Q: The target is the Pyridoxamine 5'-phosphate oxidase putative domain-containing protein from Corynebacterium phocae.

Target sequence: MKPLALELVSALQLGNAIWFQRDPPFPSQVPHIFIIVGKMNDSFLCVHATSQIERSEQRIRGLCHTKDDPSKTYVVAGPEDSCLLSKTSLIDGNQVWALKAEELVEGYIKPAAGVAEPELLQRITGAIRKSDRHSPRVKKAVGSQF

Starting binder sequence: MSDEEEKAMYIEELRKLSDKVEERKKTAKGKMKEKLRHLKTYLALIMYVIKVSPDMKPIRRLVRMVKELYREIMSQ

Modelled complex:
Amino acid sequence: MKPLALELVSALQLGNAIWFQRDPPFPSQVPHIFIIVGKMNDSFLCVHATSQIERSEQRIRGLCHTKDDPSKTYVVAGPEDSCLLSKTSLIDGNQVWALKAEELVEGYIKPAAGVAEPELLQRITGAIRKSDRHSPRVKKAVGSQF
Amino acid sequence: MSDEEEKAMYIEELRKLSDKVEERKKTAKGKMKEKLRHLKTYLALIMYVIKVSPDMKPIRRLVRMVKELYREIMSQ
Repeated sequence: MKPLALELVSALQLGNAIWFQRDPPFPSQVPHIFIIVGKMNDSFLCVHATSQIERSEQRIRGLCHTKDDPSKTYVVAGPEDSCLLSKTSLIDGNQVWALKAEELVEGYIKPAAGVAEPELLQRITGAIRKSDRHSPRVKKAVGSQF
Repeated sequence: MSDEEEKAMYIEELRKLSDKVEERKKTAKGKMKEKLRHLKTYLALIMYVIKVSPDMKPIRRLVRMVKELYREIMSQ
């Protein structure tokens, strides 16, 4: 019940991941890998990976949520970069999800193959911090141990 | 017992519980089926934590707590 969910919140760490699917506004058509990149209050801060690279790049460049090069607000990575990825994928640093433990449980599909590598986490954190979509509080929380 | 031996023991124990939950879920309905779905998810997430976390203290607490939840639900 509630105590188990609270204990699970305290046990999940940076780079832990799950395959996750929920109704909109989440990516809802297929499961996606969601990676924990921070924690704020009682919520995990998560990003997801998509194989829709060109479409995502076009959208990100068009919206341009940065004073810098918009390509610095996302990460393109593949199996050579992370055990979490089976194919070349894009992780959009402009889109950070805040999920409580109950929401992780409700959307859980299957376990990830491992944890995000420190270098991948650093690239994701950098991409999030380049985006003007996020508050200073969110930018401080990403990449910090909890 | 080493931490890795302890982890392997927990994974095997929880996998067996997960199999029993899945079997009962096949015939359960309504609220019970939903409880079993949540229990299965907690078992799976805790097994993931056991595999990836170096910290045995939260692991031991999680294993104890999920076994208690299992006994509570499965006795209904």

A: All structures and binding outcomes here are computed predictions, not measurements.

Q: The first variant changes the binder's Y to K at position 42, K to A at 57 and P to T at 58. Y42, in helix 2, lies against target L4, A5, L8 and V105. In helix 3, K57 has no lasting contact and P58 grazes target E7 and A11. Do these mutations reduce affinity?

A: Yes, predicted affinity falls sharply. K42 keeps only L4, A57 makes no contact, and T58 meets A11. Losing the ring's hydrophobic cover may matter, but this variant cannot separate the mutations.

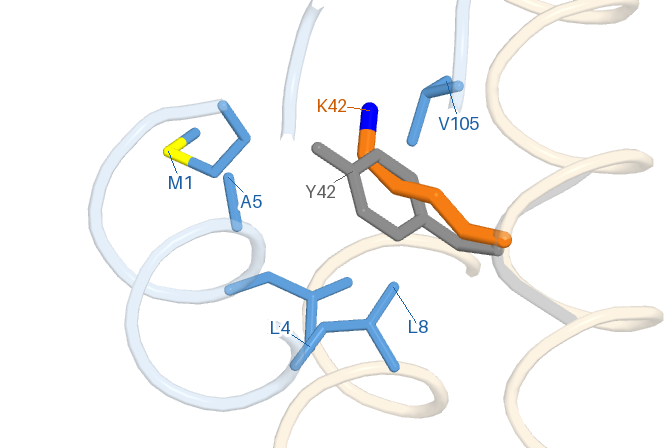
Y42K near target L4, A5, L8 and V105, with the old side chain gray, the new one orange and target residues blue. Each close-up shows one of several predicted models, with close polar atoms joined by dashes; the description keeps to bonds found in a majority of the models.

Q: Binder I46, in helix 2, brushes target L4 and L8. Is the variant with I to T at position 46 a poorer binder than the running best, still the starting design?

A: Yes, it is predicted to be much poorer. T46 has no lasting hold on the target. Losing such light contacts does not readily explain so large a drop.

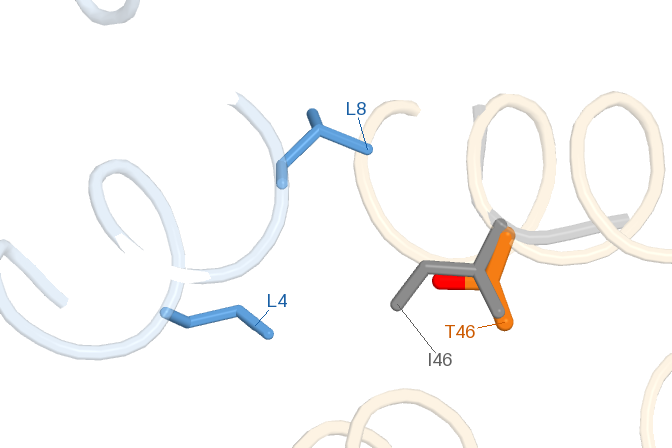
I46T beside target L4 and L8.

Q: Is binding diminished by Y to K at position 42 alone, replacing the ring that covers target L4, A5, L8 and V105?

A: Yes, predicted binding is greatly diminished, and the binder cannot be placed reliably. The starting design seems to depend on that ring covering the hydrophobic patch.

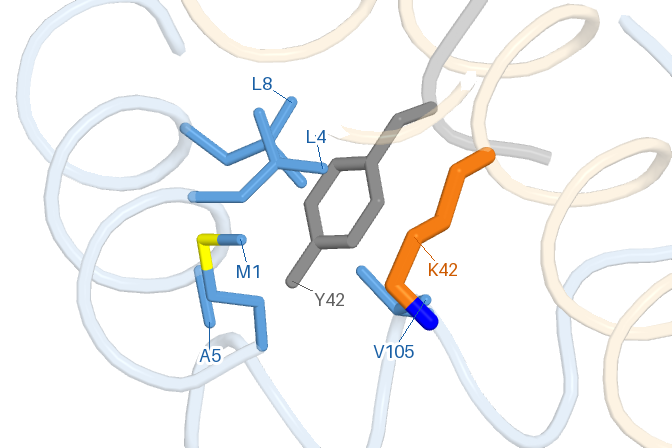
Y42K with target M1, L4, A5, L8 and V105.

Q: Binder Y48, in helix 2, touches target N16 and A112 and hydrogen-bonds to the backbone of A17 and G114. Evaluate the effect of Y to H at position 48.

A: Predicted affinity decreases steeply. H48 makes no persistent contact. Histidine is probably too short to reach the backbone groups that tyrosine engages.

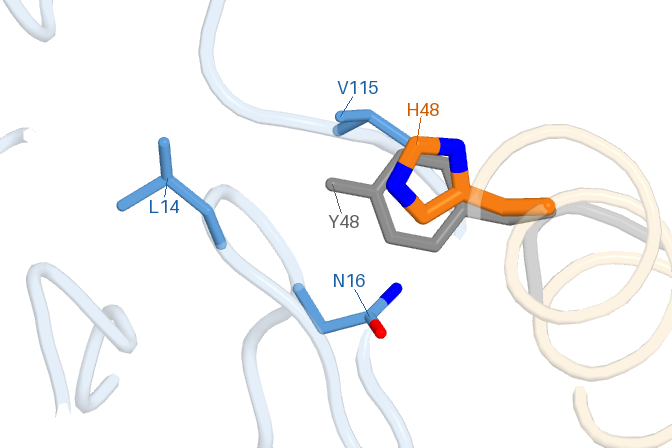
Y48H near target L14, N16 and V115, with the old binder overlaid on the new pose.

Q: Binder M65, in helix 3, rests on target P3, L4 and E7. Does M to A at position 65 reduce affinity?

A: No, predicted affinity is about steady, and the running best stays. A65 keeps L4. Binder P58 settles against target A11, while Y42 loses target A5 and L45 loses target L8. Methionine's length appears dispensable.

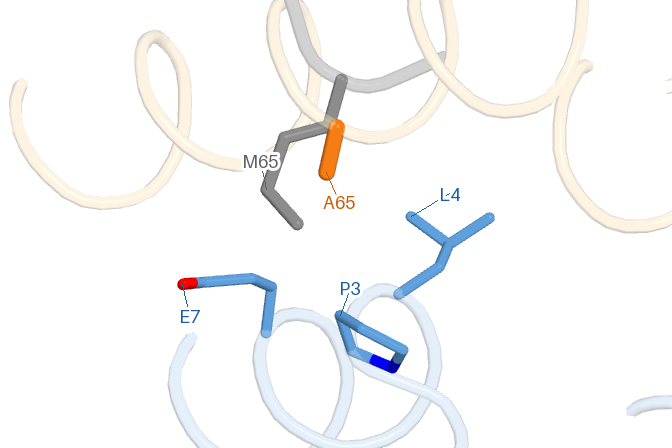
M65A beside target P3, L4 and E7.

Q: Is the variant with M to E at position 65, again replacing the methionine on target P3, L4 and E7, a poorer binder?

A: Yes, far poorer in the prediction. E65 only skims L4. Since alanine is tolerated, the likely problem is a negative charge beside hydrophobic L4 and acidic E7.

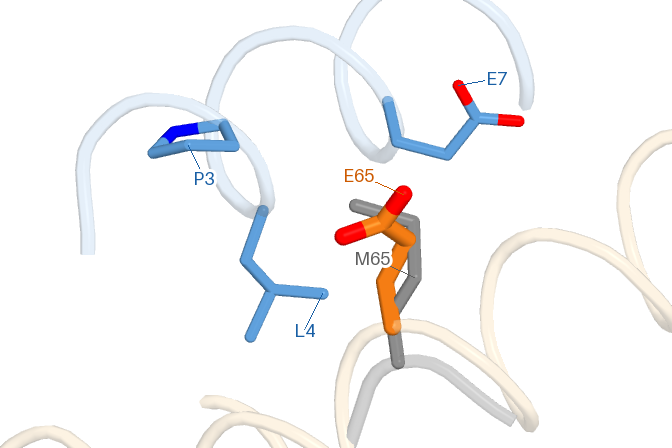
M65E beside target P3, L4 and E7.

Q: Next come E to Y at position 34, A to Q at 44 and L to F at 69. In binder helix 2, E34 sits near the like-charged target E106, and A44 touches target Y108. L69, in helix 3, grazes target M1 and L4. Is binding diminished?

A: Yes, modelled binding is much diminished. Y34 makes no lasting contact, Q44 merely brushes target Y108 and I109, and F69 presses against M1 and L4. Binder Y48 loses target A112. Glutamine might crowd a spot suited to alanine, but no mutation is isolated.

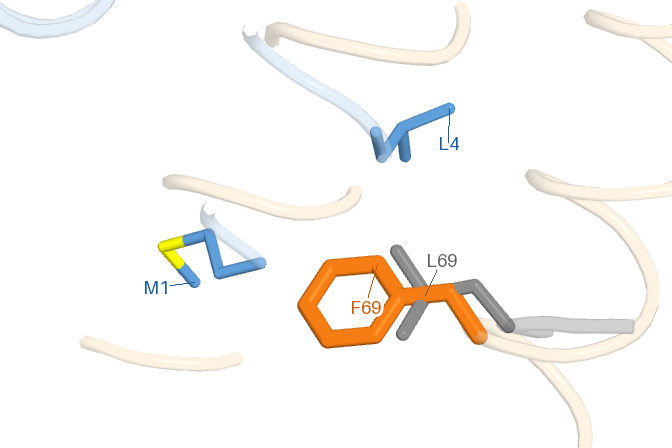
L69F beside target M1 and L4.

Q: Evaluate V to P at position 49, L to F at 62 and V to A at 66. Binder V49, in helix 2, lightly touches target L8, A11 and L12. In helix 3, L62 meets target E7 and L8, and V66 meets L4.

A: Predicted affinity drops greatly, and no dependable binding arrangement emerges. Proline may disrupt helix 2, and alanine offers L4 less surface, though the cause cannot be assigned.

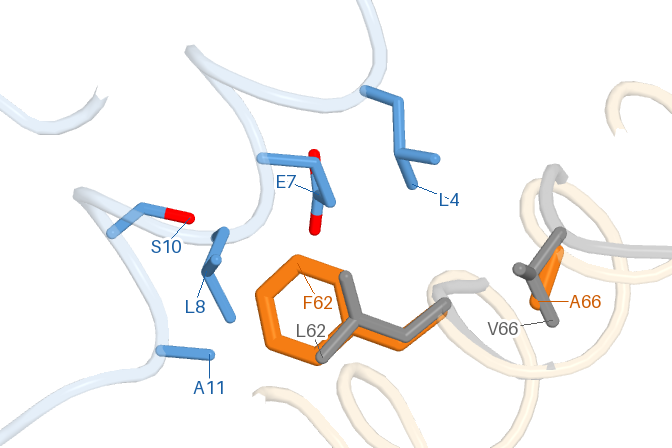
L62F and V66A near target L4, E7, L8 and A11, with the variant overlaid on the earlier pose.

Q: Binder L45, in helix 2, sits against target L8 and Y108. Does L to W at position 45 reduce affinity?

A: Yes, predicted affinity falls a long way. W45 touches target L8, L12, N16, I18 and P111 but leaves Y108. The bulky ring probably forces a different seating, so broader contact need not mean a better fit.

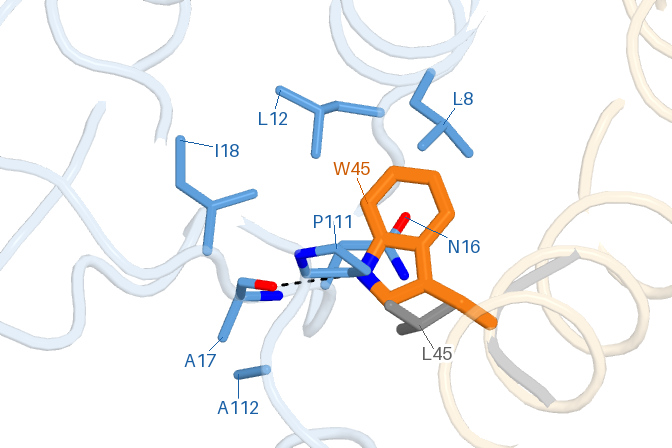
W45 from the L45W mutation among target L8, L12, N16, I18 and P111, with the old binder overlaid on the new pose.

Q: Binder R61, in helix 3, forms a salt bridge with target E7. Is the variant with R to K at position 61 a poorer binder?

A: No, it is predicted to be roughly equivalent, and is not carried forward. K61 keeps the salt bridge, though binder L62 loses target L8. Either positive side chain seems to serve.

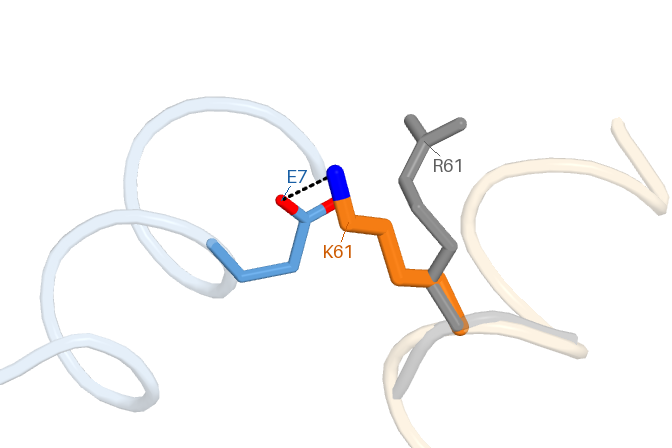
R61K beside target E7.

Q: Now helix 2 takes H to K at position 38, Y to K at 42 and V to T at 52. H38 skims target V105 and E106, Y42 covers L4, A5, L8 and V105, and V52 touches V115. Is binding diminished?

A: No, predicted binding is enhanced, and this becomes the running best. K38 has no lasting contact, K42 lies along L4 and L8, and T52 hydrogen-bonds to target N16. Binder T41 trades its packing against target V105 and Y108 for a backbone hydrogen bond with Y108. Binder A44 gains target P111, I46 gains target L8, and E34 is no longer near target E106.

The helix seems to reseat, perhaps helped by T52's hydroxyl, so that lysine's hydrocarbon stem suffices at 42. Since that lysine alone is harmful, its partners probably compensate, but neither can be credited individually.

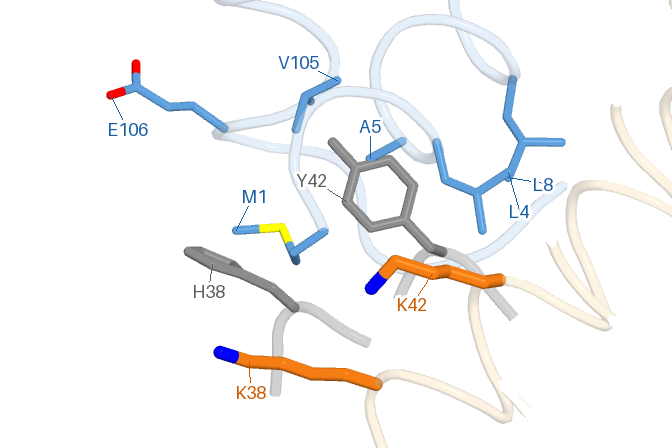
Y42K and H38K near target L4, L8, V105 and E106.

Q: In this new running best, binder L62 contacts target E7 and L8. Evaluate L to V at position 62.

A: Predicted affinity decreases. V62 touches L4, E7 and L8, but binder K42 loses target L8. The shorter, branched valine may fill the space less well and shift its neighbors.

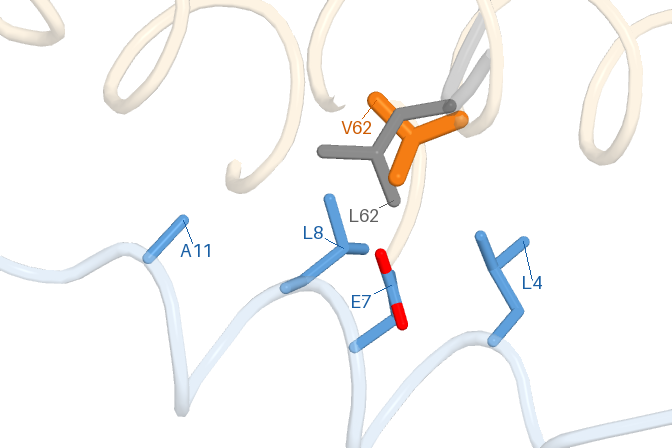
L62V with target L4, E7, L8 and A11.

Q: Does L to F at position 62, replacing the same leucine against target E7 and L8, reduce affinity?

A: No, predicted affinity holds about level, and leucine stays. F62 keeps both contacts and adds A11, while binder K42 loses target L8 and V49 loses target A11. Because K42 slips here too, that alone cannot explain the valine result. In this design, position 62 seems to accept added bulk better than shortening.

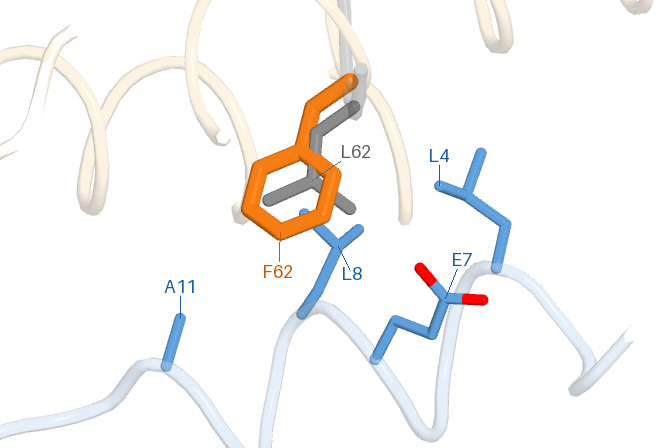
L62F with target L4, E7, L8 and A11.

Q: Binder I46 now rests against target L8. Is the variant with I to T at position 46 a poorer binder than the running best?

A: No, it is predicted to bind better and becomes the running best. T46 keeps L8, so the contacts do not explain the gain. The same mutation is very costly in the starting design; the altered seating of helix 2 may be what lets a smaller side chain reach the target.

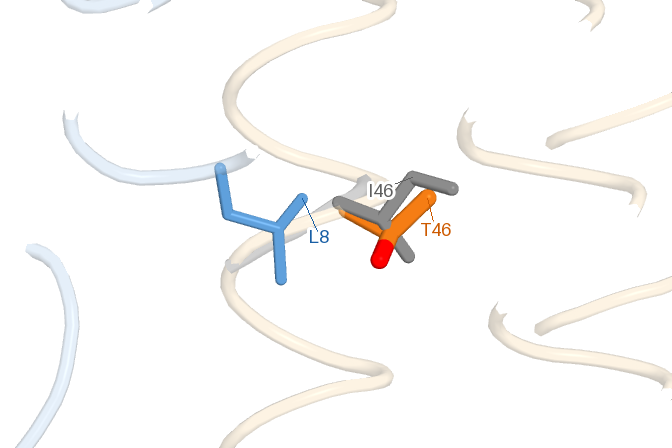
I46T beside target L8.

Q: Binder P58 has no persistent target contact in the running best. Is binding diminished by P to T at position 58?

A: No, modelled binding is enhanced, and T58 is carried forward. It only grazes target A11, which explains little. Replacing proline may let the beginning of helix 3 settle more favorably.

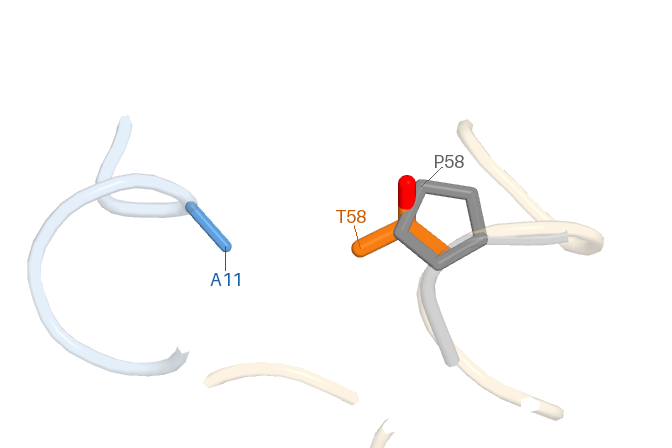
P58T near target A11.

Q: Binder Y48 now lies against target L12, N16, P111 and G114, and hydrogen-bonds to the backbone of A17 and G114. Evaluate Y to L at position 48.

A: Predicted affinity decreases sharply. L48 retains only N16, and new packing between binder T41 and target Y108 does not compensate. Leucine has neither ring nor hydroxyl, suggesting that hydrophobicity alone is not enough here.

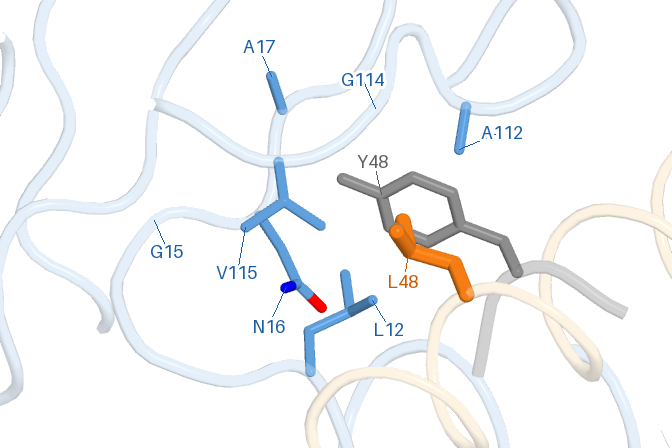
Y48L among target L12, N16, A17, A112, G114 and V115.

Q: Does Y to H at position 48, replacing that same backbone-bonded tyrosine, reduce the running best's affinity?

A: Yes, predicted affinity decreases, so tyrosine stays. H48 hydrogen-bonds to target N16 and touches P111, and binder T41 again rests against target Y108. The polar ring may recover part of tyrosine's role, but the bonds to A17 and G114 are gone.

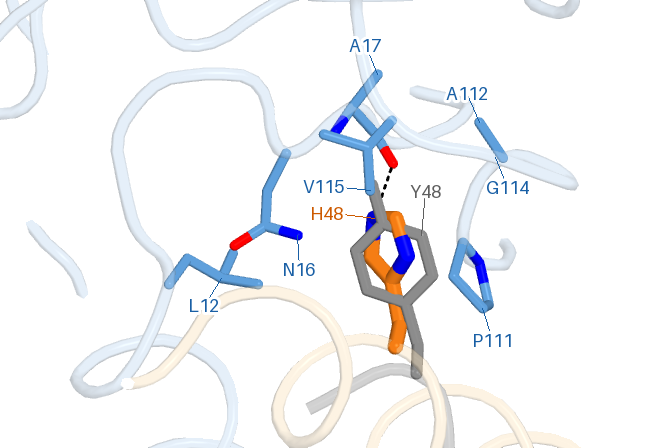
Y48H among target L12, N16, A17, P111 and G114.

Q: Binder E68, in helix 3, has no lasting contact with the target. Is the variant with E to K at position 68 a poorer binder?

A: No, it is predicted to be about equivalent, and E68 is kept. K68 makes no lasting contact either, which probably explains why reversing the charge matters little.

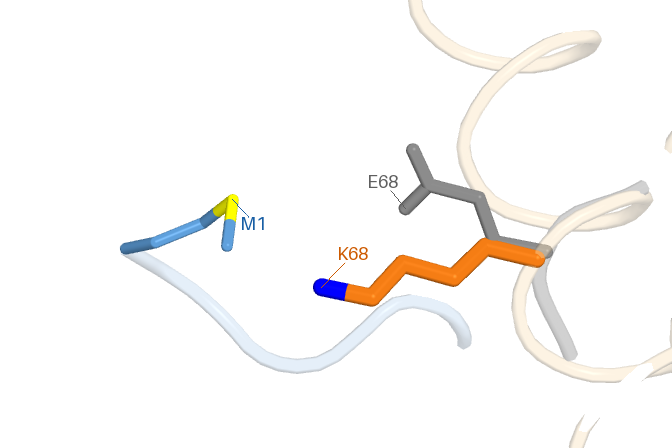
E68K near target M1.

Q: Which design is best overall?

A: It carries H to K at position 38, Y to K at 42, I to T at 46, V to T at 52 and P to T at 58. It is predicted to bind far better than the starting design, with a confidently modelled interface.

Final binder sequence: MSDEEEKAMYIEELRKLSDKVEERKKTAKGKMKEKLRKLKTKLALTMYVIKTSPDMKTIRRLVRMVKELYREIMSQ

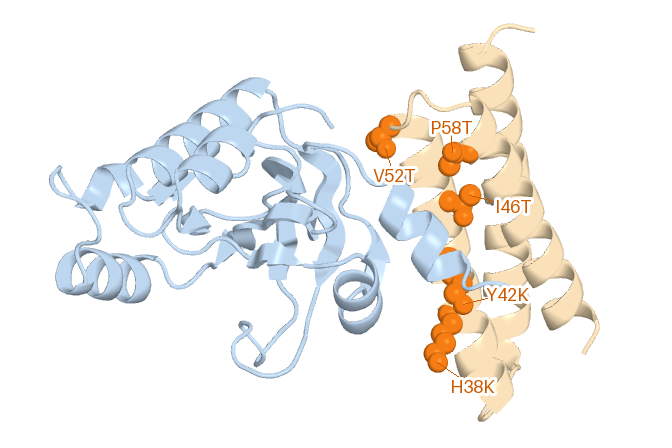
The final complex, with the target pale blue, the binder pale orange and side chains that differ from the start as orange spheres.

Q: What does this target want from a binder?

A: The predictions favor tyrosine at binder position 48, reaching the backbone of target A17 and G114. Nearby, binder T52 hydrogen-bonds to target N16 and touches V115, while T41 makes a backbone hydrogen bond with target Y108 and the small A44 meets target P111.

They also favor well-fitted, largely nonpolar contact with target L4, L8 and A11, supplied by binder K42's stem, L45, T46, V49, L62, M65, V66 and L69. Leucine suits position 45, leucine or phenylalanine suits 62, and methionine or alanine suits 65. Arginine or lysine at 61 pairs with target E7, and threonine is preferred to proline at 58.

The predictions disfavor histidine or leucine at 48, tryptophan at 45, valine at 62 and glutamate at 65. Lysine at 42 and threonine at 46 depend on context: each is harmful alone in the starting design, yet both belong to the best one.